An arginine sits at the edge of this site, just ahead of a strand lined with oily side chains. It offers a binder a positive charge to pair with, right beside a greasy surface that wants no charge at all.

The target is an acetyltransferase from Bacilli, and the binder is a 91-residue minibinder. Every structure and every binding result here is computed by a model; none has been measured.

Target sequence: MDYVINNLLPSHEALQELYLSVGWHIYVARNKNMQLLLKNAYTYVTAWHDEQLIGLCRVISDGLTIAYIQDILIRPEFQNKGLGSHLIKDISQQLEGMRQIVLITDATSETIAFYKANQLKVLDE

Starting binder: MSILDIFLDALEELGLDVAEFASSPPSEEEAEELKKAFERAAEERGYTVVSFKIEEVELGGKKYFVLIASFRRKGSSEPPDQFIFIYRPKQ

Computed backbone of the complex, before any changes:
Amino acid sequence: MDYVINNLLPSHEALQELYLSVGWHIYVARNKNMQLLLKNAYTYVTAWHDEQLIGLCRVISDGLTIAYIQDILIRPEFQNKGLGSHLIKDISQQLEGMRQIVLITDATSETIAFYKANQLKVLDE
Amino acid sequence: MSILDIFLDALEELGLDVAEFASSPPSEEEAEELKKAFERAAEERGYTVVSFKIEEVELGGKKYFVLIASFRRKGSSEPPDQFIFIYRPKQ
């Protein structure tokens, strides 16, 4: 199945459709302008099939030491075809030198607070 | 080079993409296979796995599974680099 990975900014509506397709309704309900999720990210990549947004991955980072890979979203009909790994591989070169990489598949405030509250514990190993 | 590449290599060895990996925490047996895949992938890239664990933590009434893998570049005295994966809580 053909798709392309690039950095084109999807429309607000395309983002809504993608998030709804994977059941992430709270993101759609809470964000009046979903493009800001990508515009304010350290970096992101998007995947497209026939001009339809079929996947994305976005990263929050200081650009130096730690990166949070917040969302890895893939439309269900494109799952299990290696797209998730391809999105992450495209991102990985931009994360060279990061000493900590956190991957969060459900980027709720609760999940982020959990990581922050436990940061010292994971670093002591 | 990114420690993220170690993660990607381990998934490729196991025939998983990121979406399959993210769908649920592994069983005890699956975790051993994953640990060995991480170890092999790290070795090929000049790293040693210093720690690999999956912990269950409860926060706000939800259970979270957290995979924590630490890697040290061979010959380095620096603190290990860390890869942390937070699985979606079960509803």
């Amino acid at each position: 199945m053909d798709y392309v990975i690039n950095n084109l900014l999807p429309s607000h509506e395309a983002l809504q459709e993608l998030y709804l397709s994977v059941g992430w309704h709270i993101y759609v309900a809470r964000n009046k302008n979903m493009q800001l999720l990508l515009k304010n990210a350290y970096t992101y990549v998007t995947a497209w099939h026939d001009e339809q947004l079929i996947g994305l991955c976005r990263v929050i980072s200081d650009g130096l030491t730690i990166a949070y890979i917040q969302d890895i979203l893939i439309r269900p009909e494109f799952q299990n075809k290696g797209l998730g790994s391809h999105l992450i591989k495209d991102i990985s070169q931009q994360l060279e030198g990061m000493r900590q990489i956190v991957l969060i598949t459900d980027a709720t405030s609760e999940t982020i607070a959990f990581y922050k509250a436990n940061q010292l514990k994971v670093l002591d190993e | 080079m990114s420690i993220l590449d170690i993660f990607l290599d381990a998934l490729e060895e196991l025939g998983l993409d990121v979406a399959e990996f993210a769908s649920s925490p592994p069983s005890e047996e699956e975790a051993e296979e994953l640990k060995k895949a991480f170890e092999r992938a790290a070795e090929e890239r000049g790293y040693t796995v210093v720690s690999f664990k999956i912990e269950e933590v409860e926060l706000g009434g939800k259970k979270y599974f957290v995979l924590i893998a630490s890697f040290r570049r061979k010959g380095s005295s620096e603190p290990p680099d860390q890869f942390i994966f937070i699985y979606r809580p079960k509803q």

That arginine is the target's Arg99. In the starting design, the binder's Glu78 and Asp81 form salt bridges with it. The binder's third strand then pairs, backbone to backbone, with the target strand running through Ile101 and Leu103. The binder's first helix lays Leu4 and Leu8 over the target's Ile88, and the loop residue Asp17 reaches the target's Gly82. Each mutant below is compared with the current lead, the best design so far.

## Mutant 1: positions 1 and 85

Problem: Met1 lies in a loop by the target's Glu96, and Phe85 faces Leu103 and Thr105. What do serine in place of Met1 and methionine in place of Phe85 do?

Solution: The mutant is a better predicted binder and becomes the current lead. Ser1 keeps its backbone hydrogen bond to the target's Glu96 and adds backbone pairing with Ser92. Met85 keeps Leu103 but lets go of Thr105. A smaller first residue may let the chain sit closer, though the two mutations are not separated here.

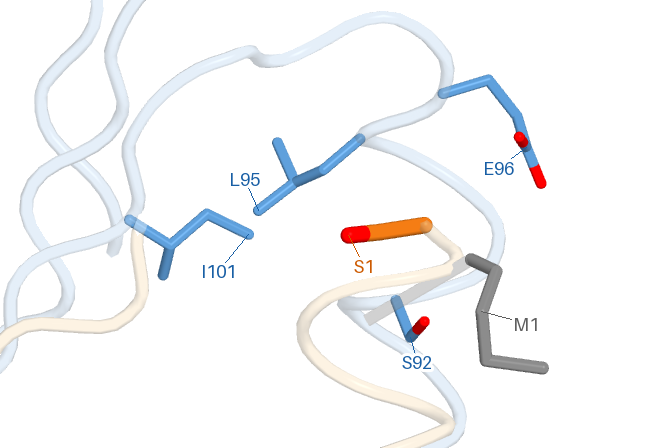
Serine (orange) in place of Met1 (gray), with the target's Ser92, Leu95, Glu96 and Ile101 in blue. The close-ups each come from a single predicted structure, whose polar contacts are dashed; some don't hold up in repeat predictions, and the text doesn't count them.

## Mutant 2: positions 83 and 90

Problem: Phe83 rests against the target's Leu103, while Lys90 only grazes Ala107. Can arginine in place of Phe83 and glutamate in place of Lys90 serve instead?

Solution: Predicted binding is reduced, and the lead stays. Arg83 gives up Leu103 for Gln100 and Val122, with a side-chain hydrogen bond to the backbone of Val122. Glu90 has no steady contact. The likely cost is a charged group replacing an aromatic ring beside an oily leucine.

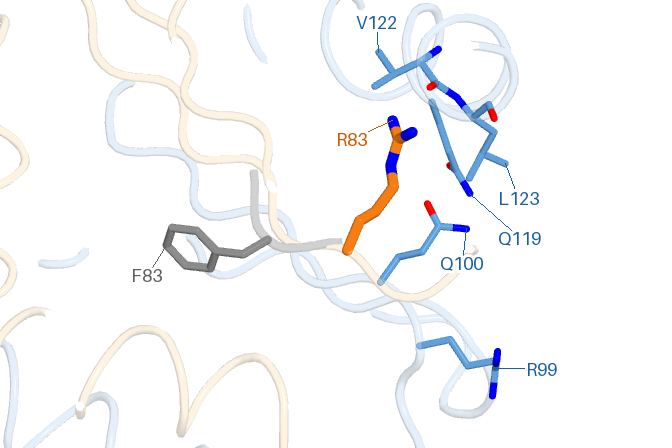
Arginine in place of Phe83, near the target's Arg99, Gln100, Gln119, Val122 and Leu123.

## Mutant 3: positions 20, 25 and 82

Problem: Gln82 hydrogen-bonds the target's Gln100 through its side chain, and its backbone pairs with the target strand. What follows from valine in place of Gln82, aspartate in place of Glu20 and valine in place of Pro25?

Solution: Predicted binding is essentially unchanged, so the lead stays. Val82 loses the bond to Gln100 but keeps the backbone pairing with Arg99 and Ile101. Val25 drops Pro25's contacts with Thr111 and Tyr115, and Asp20 touches Asn80 as lightly as Glu20 did. The retained backbone pairing may matter more than the lost side-chain bond.

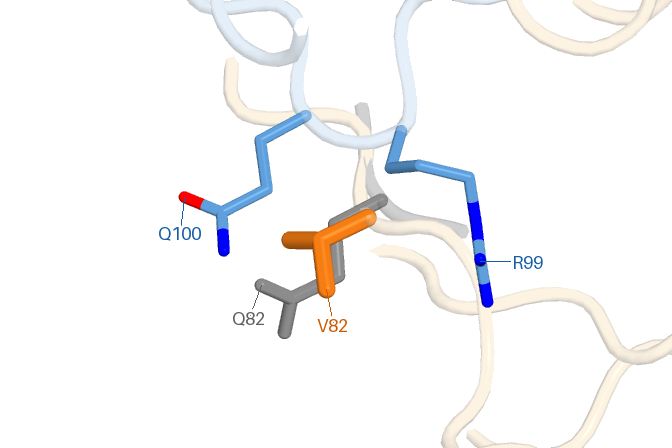
Valine in place of Gln82, beside the target's Arg99 and Gln100.

## Mutant 4: positions 1 and 63

Problem: Lys63 lies near the target's Lys116, a like charge. How does leucine in place of Lys63 fare alongside methionine in place of Ser1?

Solution: The modelled interaction is about as strong as before, and the lead does not change. Met1 keeps the backbone bond to the target's Glu96 but loses those to Ser92. Leu63 still rests on Lys116, now without the clash of charges. A gain at one position may offset a loss at the other.

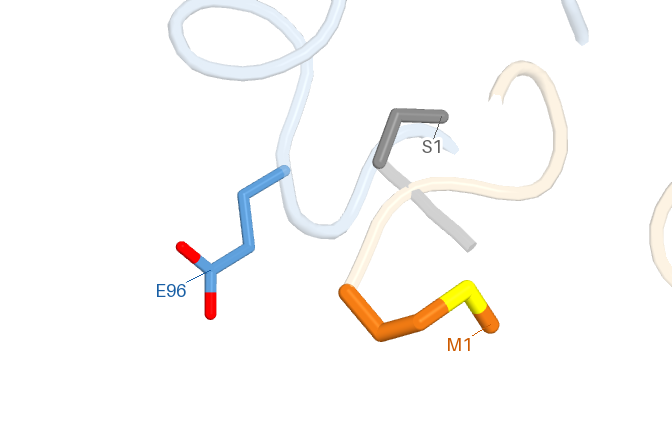
Methionine in place of Ser1, near the target's Glu96.

## Mutant 5: positions 8 and 83

Problem: Leu8 covers the target's Ser85, Ile88 and Lys89. What happens with glutamine in place of Leu8 and methionine in place of Phe83?

Solution: The mutant is predicted to bind far more weakly, and the lead stands. Gln8 hydrogen-bonds the backbone of the target's Ser85 but keeps only Ile88 as a packing partner. Met83 moves from Leu103 to Ile101, and the binder's Arg88 loses its salt bridge with Asp106. A polar side chain probably suits the ground around Ile88 less well than leucine.

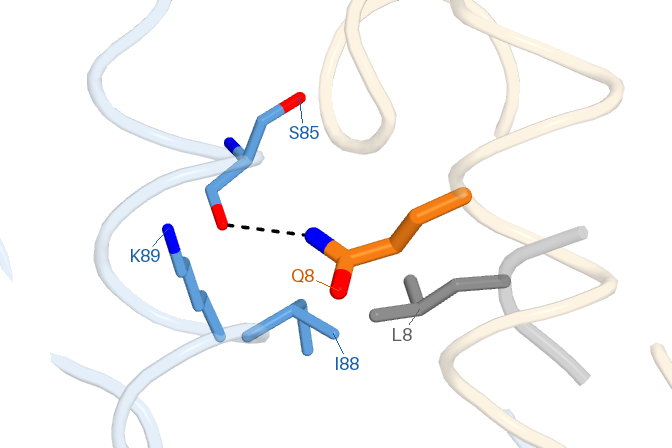
Glutamine in place of Leu8, with the target's Ser85, Ile88 and Lys89.

## Mutant 6: positions 17 and 84

Problem: Asp17 lightly meets the target's Asn80, Lys81 and Gly82, and Ile84 sits on Val102. Do tryptophan in place of Asp17 and valine in place of Ile84 change much?

Solution: No clear difference is predicted; the lead remains. Trp17 presses more firmly on the same three target residues. Val84 keeps both its backbone pairing and its contact with Val102, as expected for a similar oily side chain.

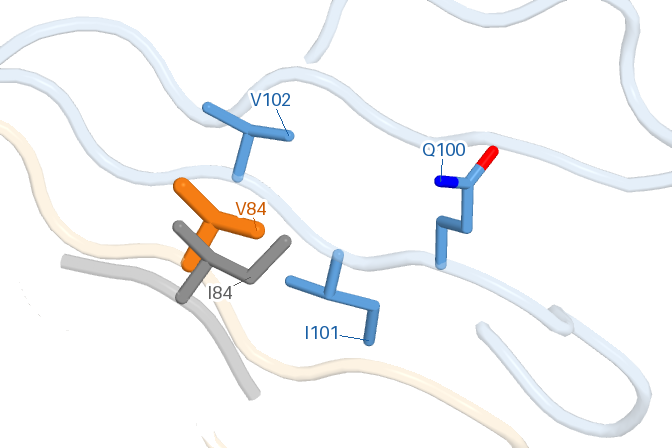
Valine in place of Ile84, facing the target's Gln100, Ile101 and Val102.

## Mutant 7: positions 35, 52 and 62

Problem: Lys35, Phe52 and Lys62 have no steady contact with the target. Can arginine in place of Lys35, tyrosine in place of Phe52 and arginine in place of Lys62 matter?

Solution: Yes: predicted binding is improved, and this mutant is the new current lead. None of the new side chains gains a steady target contact. The pose shifts, bringing the binder's Asp17 against Gly84 while Ser1 loses Ser92 as a packing partner. The contacts do not explain the improvement.

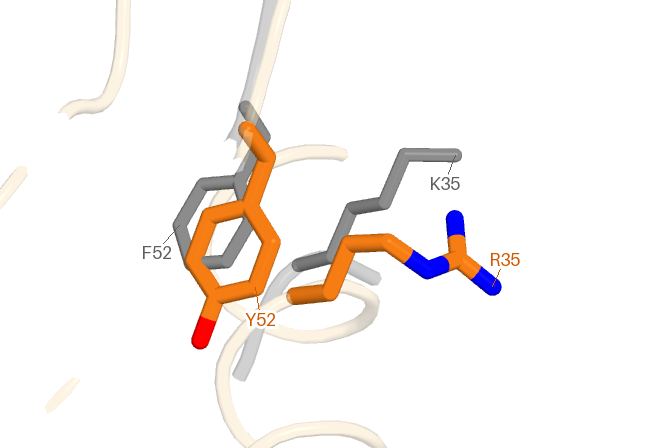
Tyrosine in place of Phe52 and arginine in place of Lys35, with no target residue close enough to draw.

## Mutant 8: positions 8 and 88

Problem: Arg88 forms a salt bridge with the target's Asp106. What if threonine replaces Arg88 while valine stands in place of Leu8?

Solution: The modelled interaction is about level with the lead, which is kept. Val8 still covers the target's Ile88 and Lys89 but misses Ser85. Thr88 loses the salt bridge and the backbone pairing, yet touches Asp106 and Thr111. New salt bridges from the binder's Glu12 to Lys89 and Arg62 to Glu110 may make up the difference.

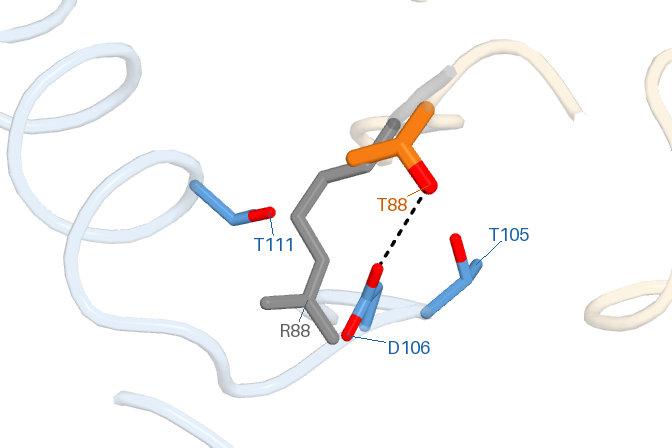
Threonine in place of Arg88, near the target's Thr105, Asp106 and Thr111.

## Mutant 9: positions 1 and 17

Problem: In this lead, Asp17 hydrogen-bonds the target's Ser85 and the backbone of Gly84 and Ser85. Can alanine take its place, with glycine in place of Ser1?

Solution: The mutant is a far poorer predicted binder, and the lead is unchanged. Ala17 retains only a faint touch on Asn80, and the neighbouring Val18 loses its backbone bond to Ser85. Gly1 keeps its backbone bonds but not its contact with Leu95. Alanine has neither aspartate's charge nor the bulk of the earlier tryptophan, a likely part of the loss.

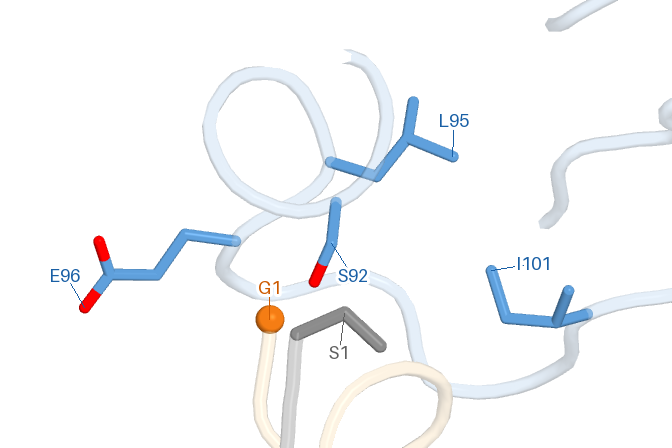
Glycine in place of Ser1, near the target's Ser92, Leu95, Glu96 and Ile101.

## Mutant 10: positions 86 and 88

Problem: Ile86 rests on the target's Ile104 at the end of the paired strands. How do methionine in place of Ile86 and valine in place of Arg88 perform?

Solution: They are predicted to bind more weakly, so the lead holds. Met86 keeps its backbone pairing but trades Ile104 for Thr111 and Phe114. Val88 loses the salt bridge with Asp106, as Thr88 did without a predicted penalty, so that loss alone is a poor explanation. The contacts leave the cause open.

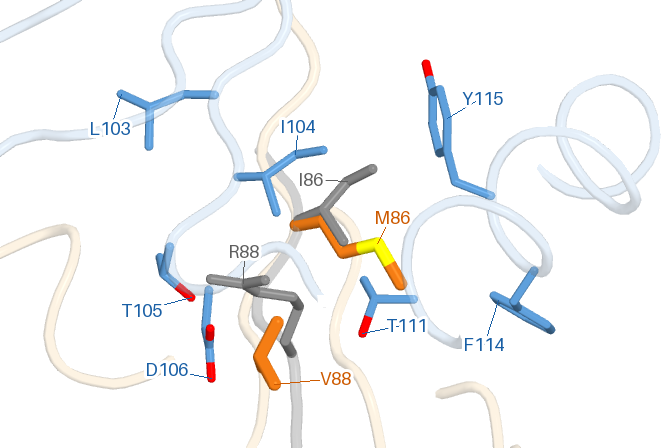
Methionine in place of Ile86 and valine in place of Arg88, near target residues Leu103 to Asp106, Thr111, Phe114 and Tyr115.

## Mutant 11: positions 17 and 90

Problem: Is the negative charge at position 17 enough by itself? This mutant has glutamate in place of Asp17 and glutamate in place of Lys90.

Solution: Predicted binding is sharply reduced, and the lead stays. Glu17 hydrogen-bonds the backbone of the target's Gly82 but loses Gly84 and Ser85. Glu90 gains a side-chain bond to the backbone of Ser109. The longer acid probably fits this spot less well, even with its charge preserved.

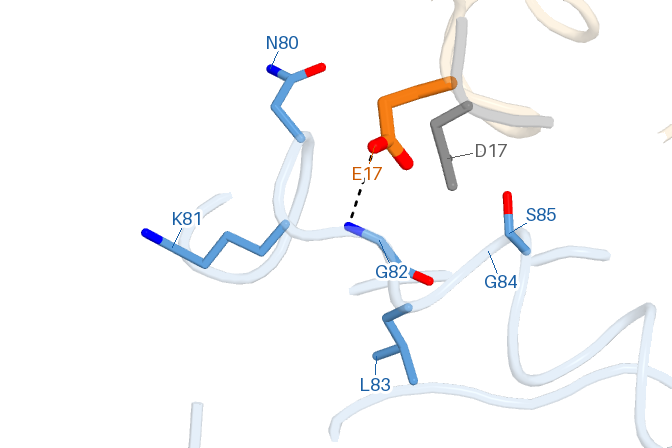
Glutamate in place of Asp17, beside target residues Asn80 to Ser85.

## Mutant 12: positions 4, 8 and 56

Problem: Leu4 nestles among the target's Ile69, Ile88, Ser92 and Ile101. What do asparagine in place of Leu4, isoleucine in place of Leu8 and lysine in place of Glu56 do?

Solution: The modelled interaction becomes far weaker, leaving the lead in place. The model settles on no reliable arrangement, so the new contacts cannot be read. Polar asparagine among those isoleucines is a plausible culprit, but the three mutations are not separated.

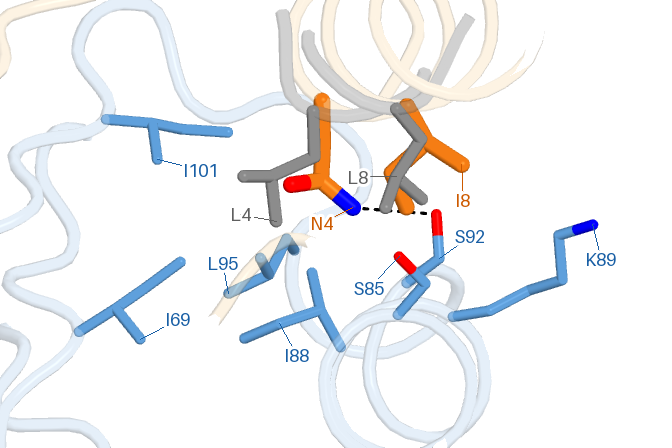
Asparagine in place of Leu4 and isoleucine in place of Leu8, near the target's Ile69, Ser85, Ile88, Lys89, Ser92, Leu95 and Ile101.

## Mutant 13: positions 23 and 82

Problem: Would a shorter amide still reach the target's Gln100? Asparagine stands in place of Gln82, and arginine in place of Ser23.

Solution: Predicted binding stays about the same, and so does the lead. Asn82 keeps the backbone pairing and the hydrogen bond to Gln100. Arg23 brushes several target residues, from Gln79 to Thr108, without a firm hold. Asparagine carries the same amide group, which fits the small effect.

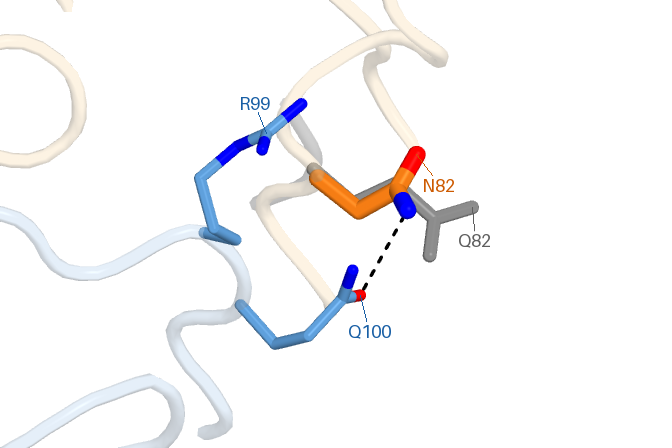
Asparagine in place of Gln82, beside the target's Arg99 and Gln100.

## Mutant 14: positions 1 and 85

Problem: What happens when both positions return to their starting residues, with methionine in place of Ser1 and phenylalanine in place of Met85?

Solution: This is a poorer predicted binder, and the lead survives. Met1 loses the backbone pairing with the target's Ser92 and the contact with Leu95. Phe85 touches the same residues as Met85, while the binder's Ile3 loses Arg99 and Gln100. The lost contacts near the first residue may contribute, but the pair is tested together.

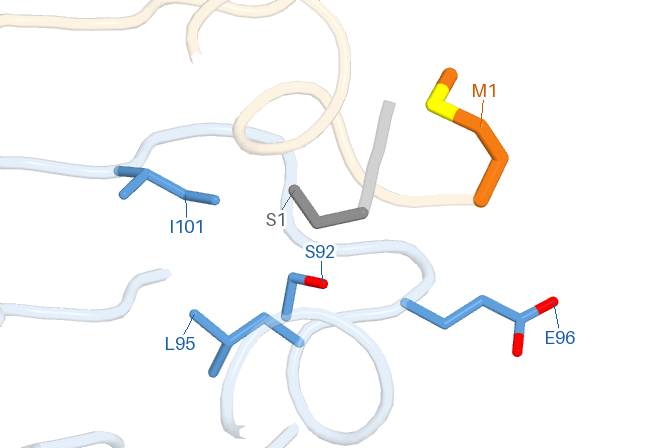
Methionine in place of Ser1, with the target's Ser92, Leu95, Glu96 and Ile101.

## Mutant 15: positions 19 and 88

Problem: Ala19 hardly meets the target, whereas Arg88 has its salt bridge with Asp106. What do glutamate in place of Ala19 and alanine in place of Arg88 bring?

Solution: The mutant is predicted to bind more tightly and becomes the current lead. Glu19 reaches the target's Ile74 and hydrogen-bonds the backbone of Asn80. Ala88 gives up the salt bridge but keeps a backbone bond to Thr105, and the binder's Phe7 and Phe21 now rest on Leu103. Glu19's added polar contact may help, though its share is not isolated.

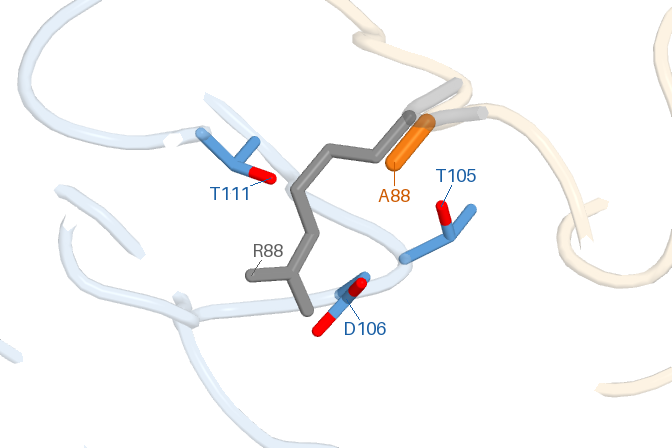
Alanine in place of Arg88, near the target's Thr105, Asp106 and Thr111.

## Mutant 16: positions 21, 53 and 81

Problem: Asp81 pairs with the target's Arg99, and Phe21 covers Leu103. What becomes of arginine in place of Phe21, alanine in place of Lys53 and glycine in place of Asp81?

Solution: Predicted binding falls steeply, and the lead is retained. Gly81 has no salt bridge with Arg99, Arg21 has no steady contact, and Ala53 loses only a faint touch on Val122. Removing the negative charge opposite Arg99 is a likely contributor, alongside the lost aromatic contact.

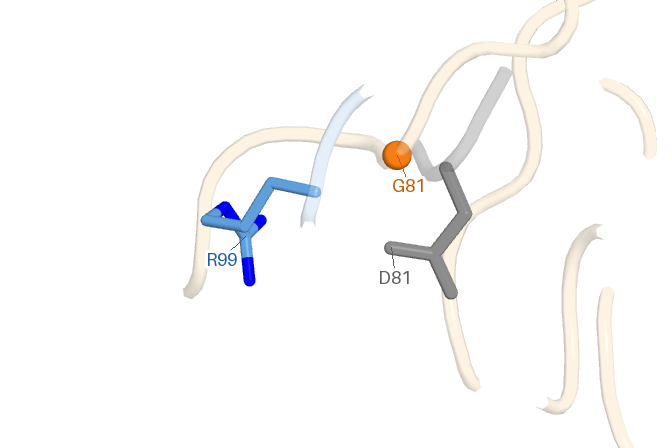
Glycine in place of Asp81, facing the target's Arg99.

## Mutant 17: positions 1 and 4

Problem: Can the first helix take a larger oily residue, phenylalanine in place of Leu4, together with glutamate in place of Ser1?

Solution: The mutant is predicted to bind far more weakly; the lead stays. Phe4 keeps all of Leu4's contacts and adds Leu95. Glu1 keeps its backbone bond to the target's Glu96 but loses those to Ser92. Placing a negative charge near Glu96 may be unfavourable, but the larger ring could also be at fault.

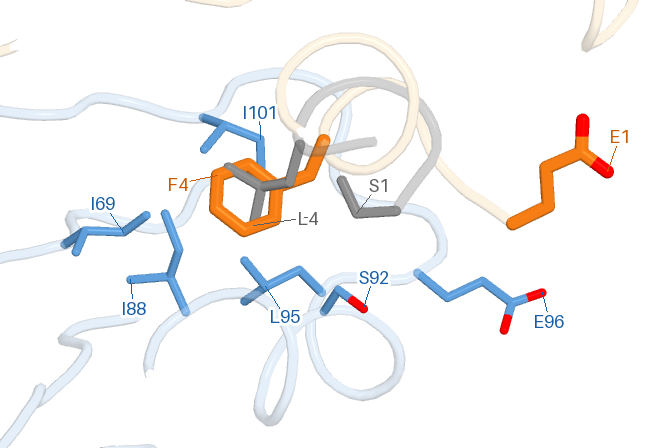
Phenylalanine in place of Leu4 and glutamate in place of Ser1, near the target's Ile69, Ile88, Ser92, Leu95, Glu96 and Ile101.

## Mutant 18: positions 79 and 83

Problem: Does an aromatic ring at position 83 suffice if it carries a hydroxyl? Here tyrosine is in place of Phe83, and leucine in place of Pro79.

Solution: The modelled interaction gets weaker, and the lead is kept. Tyr83 holds Leu103 and gains Ile101, while Leu79 keeps the backbone bond to Arg99. However, the binder's Phe7 and Phe21 both lose Leu103. The added polar group may sit poorly in this oily cluster.

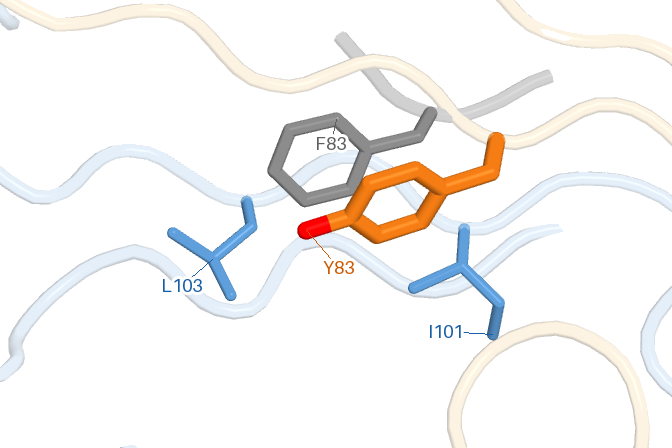
Tyrosine in place of Phe83, with the target's Ile101 and Leu103.

## Mutant 19: positions 3 and 82

Problem: Ile3 lies against the target's Arg99 and Ile101. How do glutamate in place of Ile3 and valine in place of Gln82 compare?

Solution: Together they make a poorer predicted binder, so the lead stands. Glu3 keeps Ile101 but loses its contact with Arg99. Val82 loses the hydrogen bond to Gln100 while keeping the backbone pairing. Charge against Ile101 is a plausible cost, as the same valine caused no clear loss in an earlier mutant.

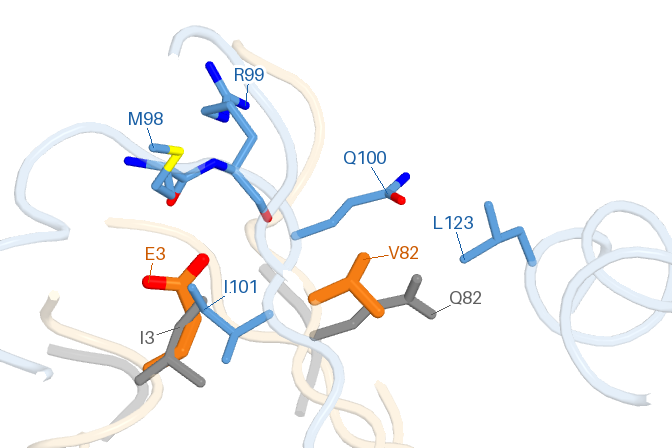
Glutamate in place of Ile3 and valine in place of Gln82, near the target's Met98, Arg99, Gln100, Ile101 and Leu123.

## The best design and what this target wants

The overall best is mutant 15, predicted to bind far better than the start. It carries Ser1, Glu19, Arg35, Tyr52, Arg62, Met85 and Ala88.

Final binder: SSILDIFLDALEELGLDVEEFASSPPSEEEAEELRKAFERAAEERGYTVVSYKIEEVELGGRKYFVLIASFRRKGSSEPPDQFIMIYAPKQ

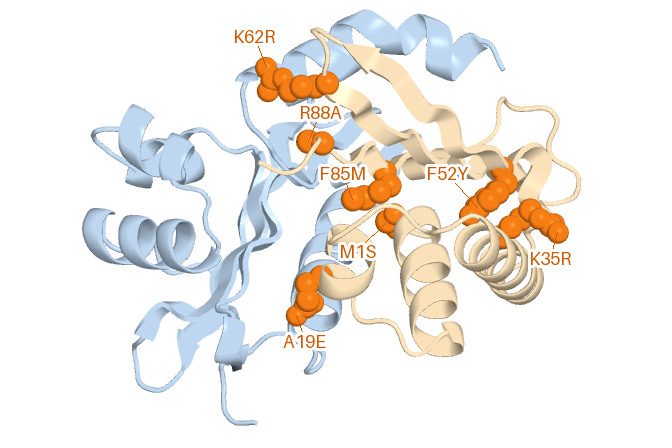
The whole final complex, with the target pale blue, the binder pale orange and side chains that differ from the start as orange spheres.

The predictions favor an oily first helix. Leu4 and Leu8 suit the ground around the target's Ile88 and Ile101; valine at 8 is tolerated in one pairing, while mutants with polar residues at either position do far worse. Phe83 looks valuable beside Leu103: arginine, methionine and tyrosine there all appear in weaker mutants, each with a second mutation.

Around the target's Arg99, the predictions favor acids, Glu78 and Asp81. Losing Asp81 coincides with a steep drop, though two other mutations share it. Along the neighbouring strand, backbone pairing from positions 82, 84 and 86 is the constant feature. Side chains at 82 have some freedom.

Position 17 favors aspartate near Gly82. Alanine and glutamate coincide with large losses, while tryptophan holds level in an earlier lead. At position 1, serine is the safest choice; glycine and glutamate appear in much weaker mutants, and methionine gives mixed results. Position 88 does not need its salt bridge with Asp106, since alanine belongs to the best design.

What to avoid, then, is polarity or charge against the isoleucines and Leu103, and the loss of negative charge opposite Arg99. Residues away from the interface deserve attention too: three of them changed together improved the prediction without touching the target.